The starting design was a 113-residue nanobody (VHH) that sat against a helix and the neighboring loops of its target, a DUF2849 domain-containing protein from Paracoccaceae. All structures and outcomes here were computed, and none was measured in an assay.

Target sequence: MSRKFIPGVISANDLREGHVVYMNDAGRWVLRLSDAAYLDDPVIAEMWLSIANAQTDRVVGAYLAPATLGPNGPEPAHFREAFRASGPSIEIPGS

Starting nanobody sequence: DVQLVESGGGLVQPGGSLRLSCAASESSFSLYMMAWYRQGPGEQRELVAVITRDGIARYADSVKGRFTISRDNAKNMVYLLMSNLRPEDTAVYYCNRNSRPPWGQGTQVTVSS

Here is the predicted structure of the unmutated complex.
């Protein structure tokens, strides 16, 4: 049974350093969710995810992370997704 | 901002062929995945084909085996070769980068006897 498509961004972890990365519109890995390509078409998302997962010497665990599109780019839909976007190198005050 | 100009549409008989062109004004065009979309009468815009910067293509099931997307990065061009056209392919065809506004005016393809 097919799952309903949920728009998002491609996220993975850097192979060497382990921090969270996102794929942008140019197919490059960036650190900020807001700079990621927002993918709202399942064919485009599938192609980019296939490309991302083929980069086994660069990243690990590529997947389509749910997101919403805000005025400054993709945004986390919930605090759990925001926590992932902050990464291990960023401390969230009072968390 | 990227400006995209679609051309090559027209009236064609069933079974015929057309080649659509998409010209991009941005010099960084070669860095992006590009796609063709279409919108038929009373329908929502739908993806037809997509091509990576390195030329890897994927297609909607309805056009597989009949349409070919290609690109010429030196000329900032994307093409859609449409073969064995059917009346249901009648639509306005658009090129775009990841379904991002603004959209061009598109190019009309009409398949009719």
């Amino acid at each position: 049974m097919s799952r309903k498509f949920i728009p998002g961004v491609i996220s993975a972890n850097d192979l060497r350093e382990g921090h969270v990365v996102y794929m942008n519109d140019a197919g490059r890995w960036v650190l900020r969710l807001s700079d990621a390509a927002y993918l709202d078409d399942p064919v485009i998302a599938e192609m980019w995810l296939s490309i991302a997962n083929a980069q086994t010497d660069r990243v690990v665990g590529a997947y389509l992370a749910p997101a919403t599109l805000g005025p400054n780019g993709p945004e986390p839909a919930h605090f759990r997704e925001a926590f992932r976007a902050s990464g291990p190198s960023i401390e969230i005050p009072g968390s | 901002d990227v400006q995209l100009v679609e051309s090559g549409g027209g009236l064609v008989q069933p079974g015929g062929s057309l080649r659509l062109s998409c010209a991009a004004s941005e010099s960084s065009f070669s860095l992006y995945m590009m796609a063709w979309y279409r919108q038929g009468p009373g329908e929502q815009r739908e993806l037809v084909a997509v091509i990576t910067r390195d030329g890897i293509a994927r297609y909607a099931d309805s056009v597989k085996g009949r349409f070919t997307i290609s690109r010429d990065n030196a000329k900032n061009m994307v093409y859609l070769l449409m073969s064995n056209l059917r009346p249901e392919d009648t639509a306005v065809y658009y090129c775009n980068r990841n379904s991002r506004p603004p959209w061009g005016q598109g190019t009309q393809v009409t398949v009719s006897s």

Residues are numbered sequentially along each chain, without an antibody numbering scheme. On the target's helix, the binder's Met33 (CDR1) rested against Ile44 and Trp48, Val50 (CDR2) against Ile44 and Met47, and Arg58 (CDR2) against Met47. Framework Leu47 covered the target's Asp41, Val43 and Ile44. In the target's loops, Asp25 lay against the binder's Tyr32 (CDR1), and the backbone of Tyr38 formed a hydrogen bond with the binder's Asn98 (CDR3). Each mutant was built on the running best and compared with it. Edits always name binder residues.

The first mutant, p.Tyr32Gln/p.Met33Pro, replaced the CDR1 residues lying against the target's Asp25 and its Ile44 and Trp48, respectively. It was disfavored by the calculation. No reliable pose emerged. Proline restricts the backbone and lacks methionine's reach, which may have mattered, though the loss of the tyrosine ring could also have contributed.

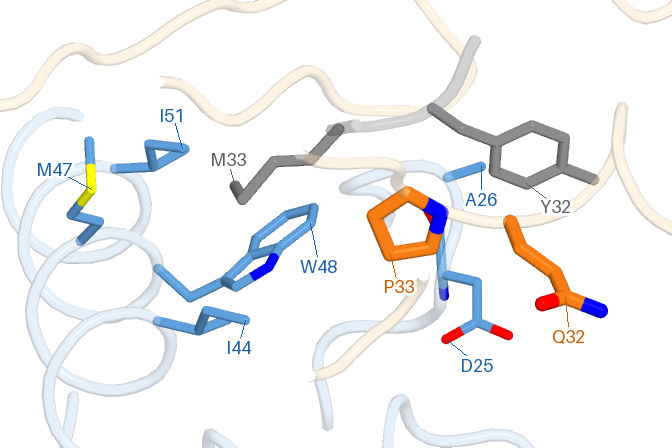
Edits p.Tyr32Gln/p.Met33Pro near target Asp25, Ile44 and Trp48, with old side chains gray, new ones orange and target residues blue. Here and below, any dashes link polar atoms that lie close in one sampled model; the text goes by what most predictions agree on, which may be fewer bonds.

In p.Tyr32Lys/p.Arg53Trp, the tyrosine against target Asp25 changed along with a CDR2 arginine that only grazed target Ala26. The predicted effect was neutral, and the starting design stayed. Lys32 merely brushed Asp25 and Ala26, while Trp53 lay against Ala26 and Arg28. The pose shifted: the binder's Met33 gained a backbone hydrogen bond with Asp25, its Arg58 bonded to target Ser50, and its Leu47 traded target Asp41 for Met47. Gains and losses may have canceled.

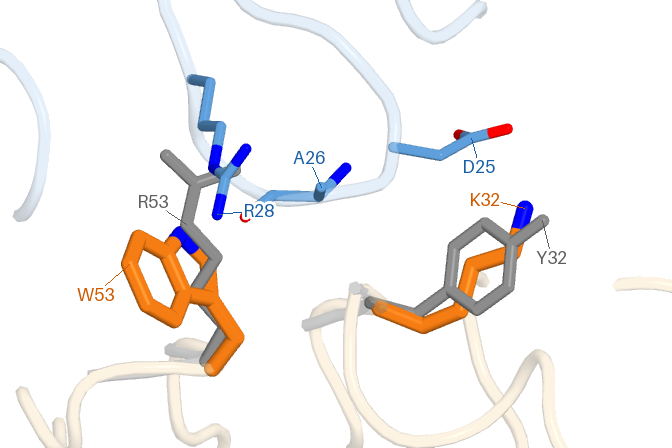
Edits p.Tyr32Lys/p.Arg53Trp near target Asp25, Ala26 and Arg28, with the old binder laid onto the new pose.

The mutant p.Tyr32Phe/p.Val50Ile removed the hydroxyl from the ring beside target Asp25 and enlarged the valine that touched target Ile44 and Met47. The result was a predicted loss. With no dependable pose, neither a missing polar group nor crowding against the helix could be established as the cause.

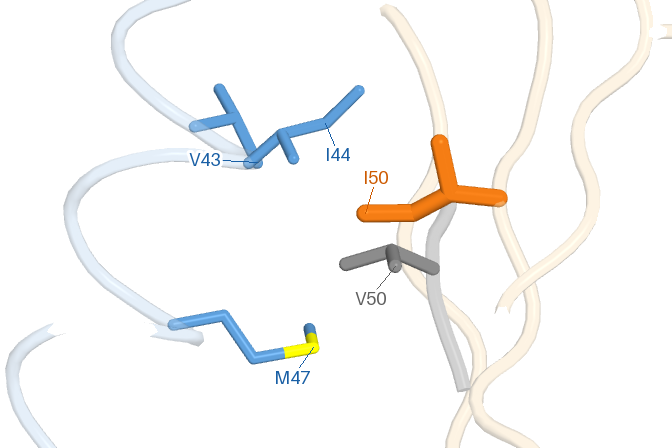
Edit p.Val50Ile beside target Val43, Ile44 and Met47.

Next, p.Phe29Tyr/p.Arg53Val altered a CDR1 phenylalanine with no steady target contact and the arginine grazing target Ala26. This pair was favored by the calculation and became the running best. Tyr29 still made no lasting contact, but Val53 nestled against Ala26 and Arg28 and formed a backbone-to-backbone hydrogen bond with Ala26. In the shifted pose, the binder's Met33 bonded to the Asp25 backbone and reached Ala26 and Gly27, while its Leu47 left Asp41. A compact, uncharged residue plausibly let the backbones approach near the positive Arg28, although the two edits were not separated.

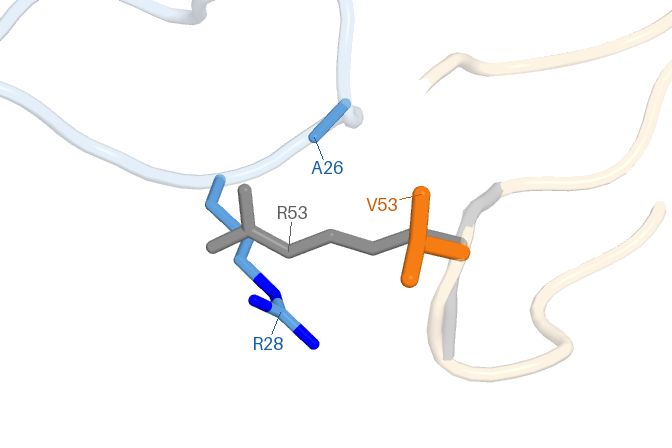
Edit p.Arg53Val near target Ala26 and Arg28, with the old binder laid onto the new pose.

With p.Leu31Ile/p.Asn98Ile, the residues replaced were a CDR1 leucine brushing target Asp25 and Ala26 and the asparagine that bonded to the target's Tyr38 backbone and leaned on Trp48. The combination was expected to hurt. Ile31 only skimmed Ala26, Ile98 held no steady contact, and the binder's Arg100 also lost its hydrogen bond to Tyr38. Isoleucine's side chain cannot form hydrogen bonds, so a loosened CDR3 was a likely explanation.

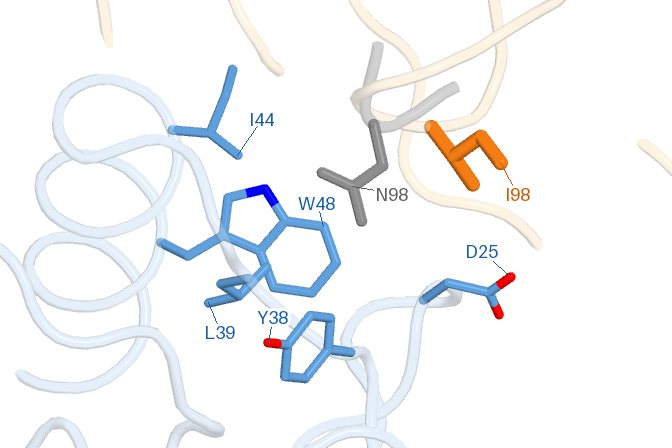
Edit p.Asn98Ile near target Tyr38, Leu39, Ile44 and Trp48.

The edits p.Met33Asp/p.Arg58Tyr fell on two well-connected residues. Met33 bonded to the target's Asp25 backbone and touched Asp25, Ala26, Gly27 and Trp48, while Arg58 lay along target Met47, Ser50 and Ile51 and bonded to Ser50. A large predicted loss followed, without a trustworthy pose. A carboxylate between Asp25 and Trp48 would probably face both repulsion and the cost of burial, and the rigid tyrosine may also have fitted poorly.

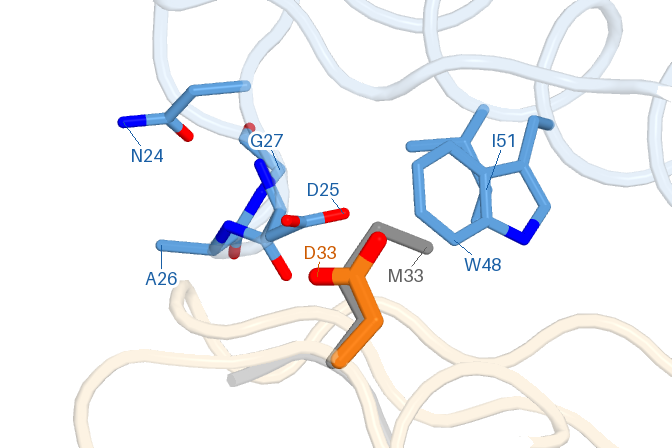
Edit p.Met33Asp near target Asp25, Ala26, Gly27 and Trp48, with the mutant laid onto the earlier design's pose.

In CDR2, p.Thr52Gln/p.Val53Pro replaced the threonine touching target Gly27 and Ile51 and the valine that bonded to Ala26 and rested on Ala26 and Arg28. The predicted effect was strongly negative. The calculation could not place the binder with confidence. Proline has no backbone NH and could have disrupted the pairing with Ala26, while glutamine may have been too long for its space.

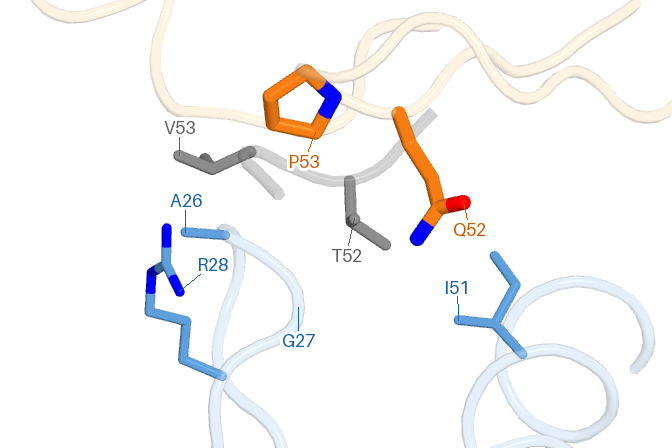
Edits p.Thr52Gln/p.Val53Pro near target Ala26, Gly27, Arg28 and Ile51.

The same threonine, between target Gly27 and Ile51, changed in p.Thr52Leu/p.Ile56His, together with a CDR2 isoleucine resting on target Ile51 and Gln55. This mutant was heavily disfavored by the calculation, and its pose was uncertain. Both replacements of Thr52 were larger, which suggested limited room, but histidine may equally have been a poor partner for the nonpolar Ile51.

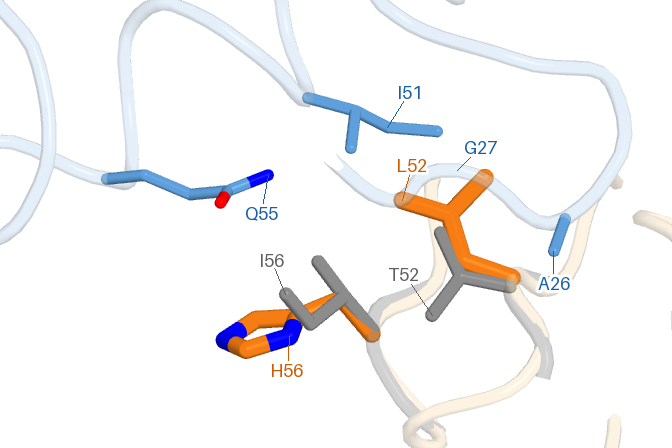
Edits p.Thr52Leu/p.Ile56His near target Gly27, Ile51 and Gln55, with the mutant laid onto the earlier design's pose.

The mutant p.Asp54Asn/p.Ser99Gly neutralized the CDR2 aspartate that formed a salt bridge with target Arg28 and trimmed a CDR3 serine just reaching target Ile44. It was expected to hurt badly. No credible pose was found. Asparagine keeps aspartate's shape without its charge, pointing to the salt bridge as a possible cause, though glycine could also have made CDR3 too flexible.

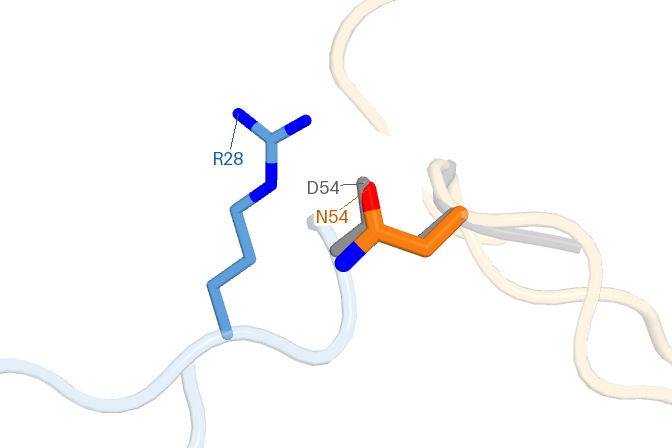
Edit p.Asp54Asn beside target Arg28, with the mutant laid onto the earlier design's pose.

Aromatic rings entered CDR1 in p.Leu31Tyr/p.Met33Phe, replacing the leucine that skimmed target Asp25 and Ala26 and the methionine spanning the Asp25 to Gly27 loop and Trp48. The predicted loss was large, and the binder had no well-defined placement. Methionine can bend into an irregular space that a rigid ring might not fit, although Tyr31 added bulk too.

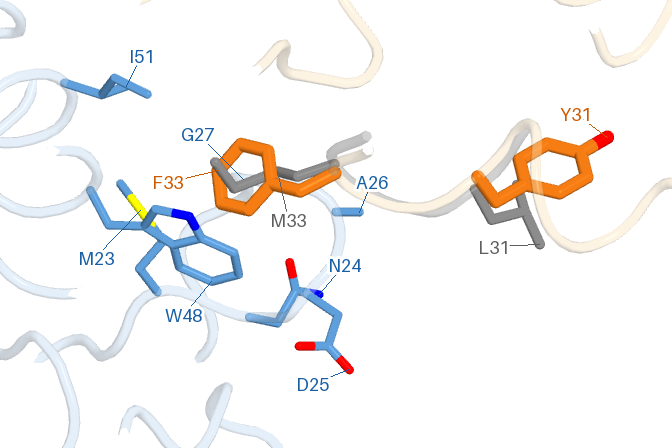
Edits p.Leu31Tyr/p.Met33Phe near target Asp25, Ala26, Gly27 and Trp48.

In p.Met33Phe/p.Asn98Ser, both old residues touched target Trp48, with the methionine also holding the Asp25 loop and the asparagine the Tyr38 backbone. The calculation strongly disfavored the pair and gave no reliable pose. Proline, aspartate and phenylalanine at position 33 had now all accompanied losses, consistent with a need for a flexible nonpolar chain. Serine's shorter reach offered another explanation here.

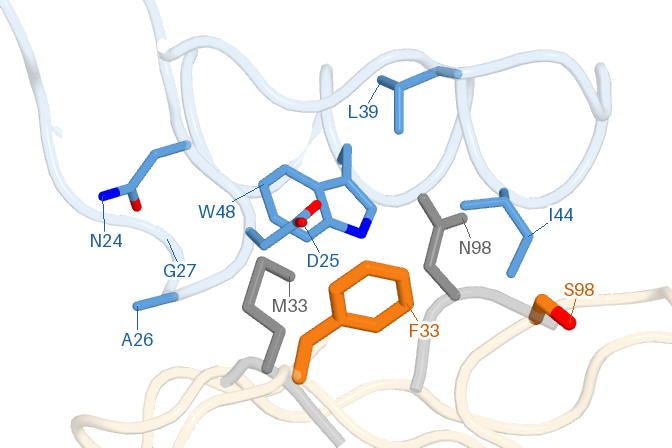
Edits p.Met33Phe/p.Asn98Ser near target Asp25, Gly27, Ile44 and Trp48.

The pair p.Ser28Ile/p.Ile56Leu changed a CDR1 serine without steady target contact and the isoleucine on target Ile51 and Gln55. It brought a predicted gain and was carried forward as the running best. Ile28 made no stable contact, and Leu56 kept the same partners. Leucine's different branching may have fitted better, but the contacts did not explain the gain.

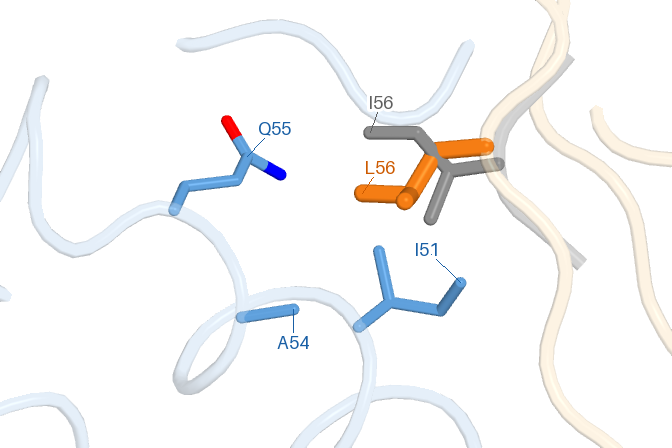
Edit p.Ile56Leu near target Ile51, Ala54 and Gln55.

Then p.Tyr32Phe/p.Asp54Ser edited the ring on target Asp25 and the aspartate paired with target Arg28. Its predicted effect was sharply negative. Phe32 still lay against Asp25, but Ser54 made no steady contact, and the binder's Thr52 came away from Gly27. As with asparagine at position 54, losing the charge probably weakened the anchoring of CDR2, though Phe32 may have contributed.

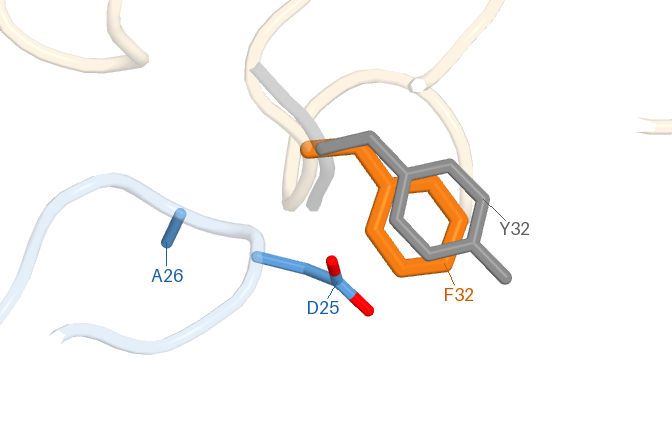
Edit p.Tyr32Phe beside target Asp25 and Ala26.

Smaller side chains arrived with p.Tyr32Asn/p.Asn98Ala, in place of the tyrosine on target Asp25 and the asparagine contacting target Tyr38 and Trp48. This was expected to hurt considerably, and the pose could not be trusted. Isoleucine, serine and alanine at position 98 had each appeared in a predicted loss, suggesting that asparagine's size and amide suited the site, though each came with another edit.

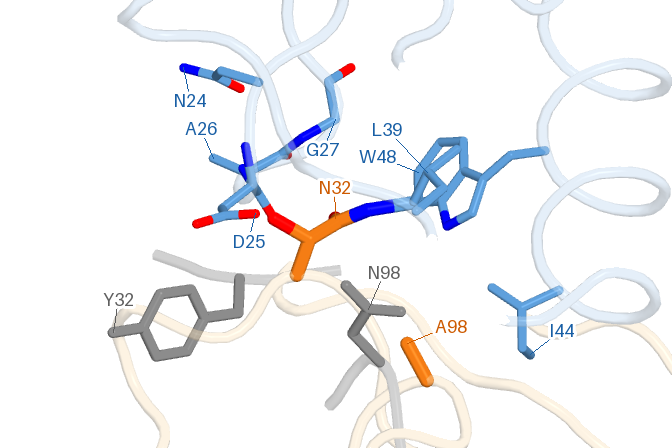
Edits p.Tyr32Asn/p.Asn98Ala near target Asp25, Leu39, Ile44 and Trp48.

The mutant p.Leu31Val/p.Arg58Lys shortened the leucine grazing target Asp25 and Ala26 and replaced the arginine that lay on target Met47, Ser50 and Ile51 and bonded to Ser50. The calculation showed no clear preference, so the running best stood. Val31 formed a backbone hydrogen bond with Ala26, while Lys58 kept the packing but lost the Ser50 bond. Either that bond mattered little or the changes offset each other.

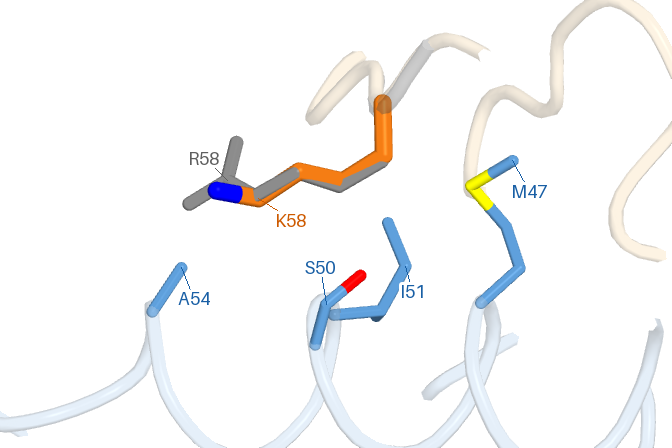
Edit p.Arg58Lys near target Met47, Ser50 and Ile51.

In p.Tyr32Phe/p.Leu56Arg, the old residues touched target Asp25 and target Ile51 and Gln55, respectively. The outcome was a steep predicted loss. Phe32 stayed on Asp25, but Arg56 gave up leucine's packing and sat near the like charge of the binder's own Arg58. The binder's Thr52, Asp54 and Arg58 lost their contacts with target Gly27, Arg28 and Ser50, respectively. Repulsion and lost nonpolar contact plausibly unsettled CDR2, although Phe32 had featured in a loss each time it appeared.

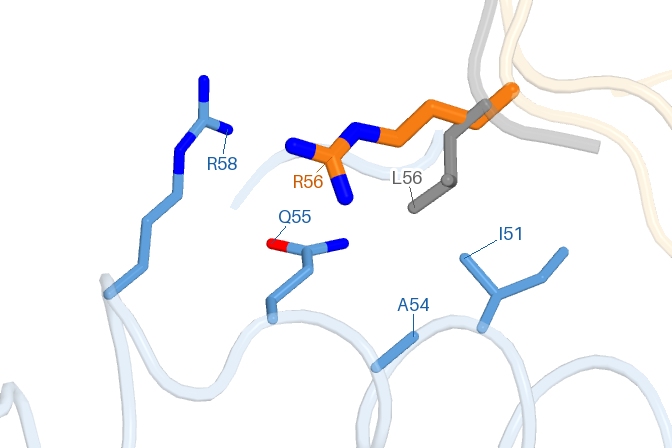
Edit p.Leu56Arg near target Ile51, Ala54 and Gln55.

The edits p.Arg58Ala/p.Ser99Lys replaced the arginine along target Met47, Ser50 and Ile51 and the serine that lightly touched target Ile44. They were strongly favored by the calculation, giving a new running best. Lys99 lay across Ile44 and formed a salt bridge with target Asp41, while Ala58 retained Met47 and Ile51 but left Ser50. The binder's Val50 gained contact with Trp48 and its Asp54 packed against Arg28, although its Arg100 lost the bonds to the target's Tyr38 backbone and Asp40. Lysine probably suited a nonpolar patch ending in an acid, and alanine may have let CDR2 settle closer, but neither edit was tested alone.

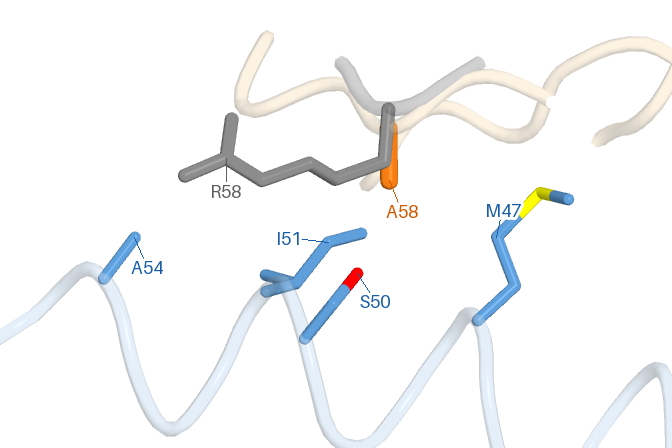
Edit p.Arg58Ala near target Met47, Ser50 and Ile51.

That mutant was the best overall, with a confidently modelled interface and a large predicted gain over the start. It carried p.Ser28Ile/p.Phe29Tyr/p.Arg53Val/p.Ile56Leu/p.Arg58Ala/p.Ser99Lys.

Final nanobody sequence: DVQLVESGGGLVQPGGSLRLSCAASESIYSLYMMAWYRQGPGEQRELVAVITVDGLAAYADSVKGRFTISRDNAKNMVYLLMSNLRPEDTAVYYCNRNKRPPWGQGTQVTVSS

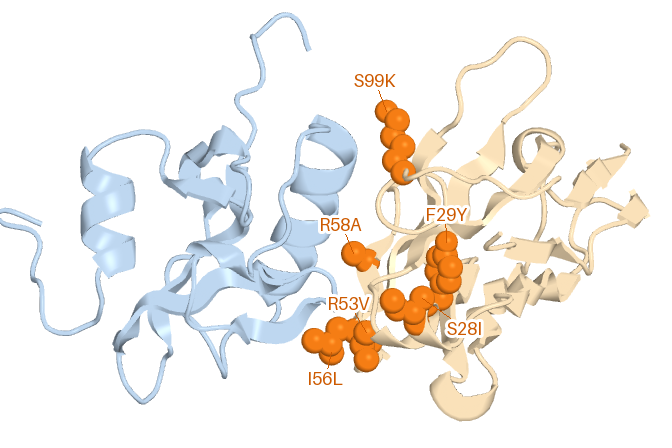
The whole final complex, with the target pale blue, the binder pale orange and the side chains that differ from the start as orange spheres.

Since all edits came in pairs, preferences at single positions remained inferences. The predictions favored nonpolar cover for the target's helix at Val43, Ile44, Met47, Trp48 and Ile51, supplied by the binder's Leu47, Val50, Leu56 and Ala58, with a flexible Met33 and with Asn98 against Trp48. Along the target's Asp25 to Arg28 stretch, they favored backbone hydrogen bonds from binder positions 33 and 53, compact side chains at 52 and 53, and Tyr32 against Asp25. Complementary charges completed the modelled interface: binder Asp54 with target Arg28, binder Arg97 with target Asp25, and binder Lys99 with target Asp41.

The calculation disfavored mutants with proline at binder position 33 or 53, an acid or a ring at 33, phenylalanine at 32, a larger residue at 52, a neutral residue at 54, histidine or arginine at 56, or a substitute for Asn98. Overall, the predictions favored a close nonpolar fit on the helix, backbone pairing with the adjacent loop and opposite charges facing the target's Asp25, Arg28 and Asp41.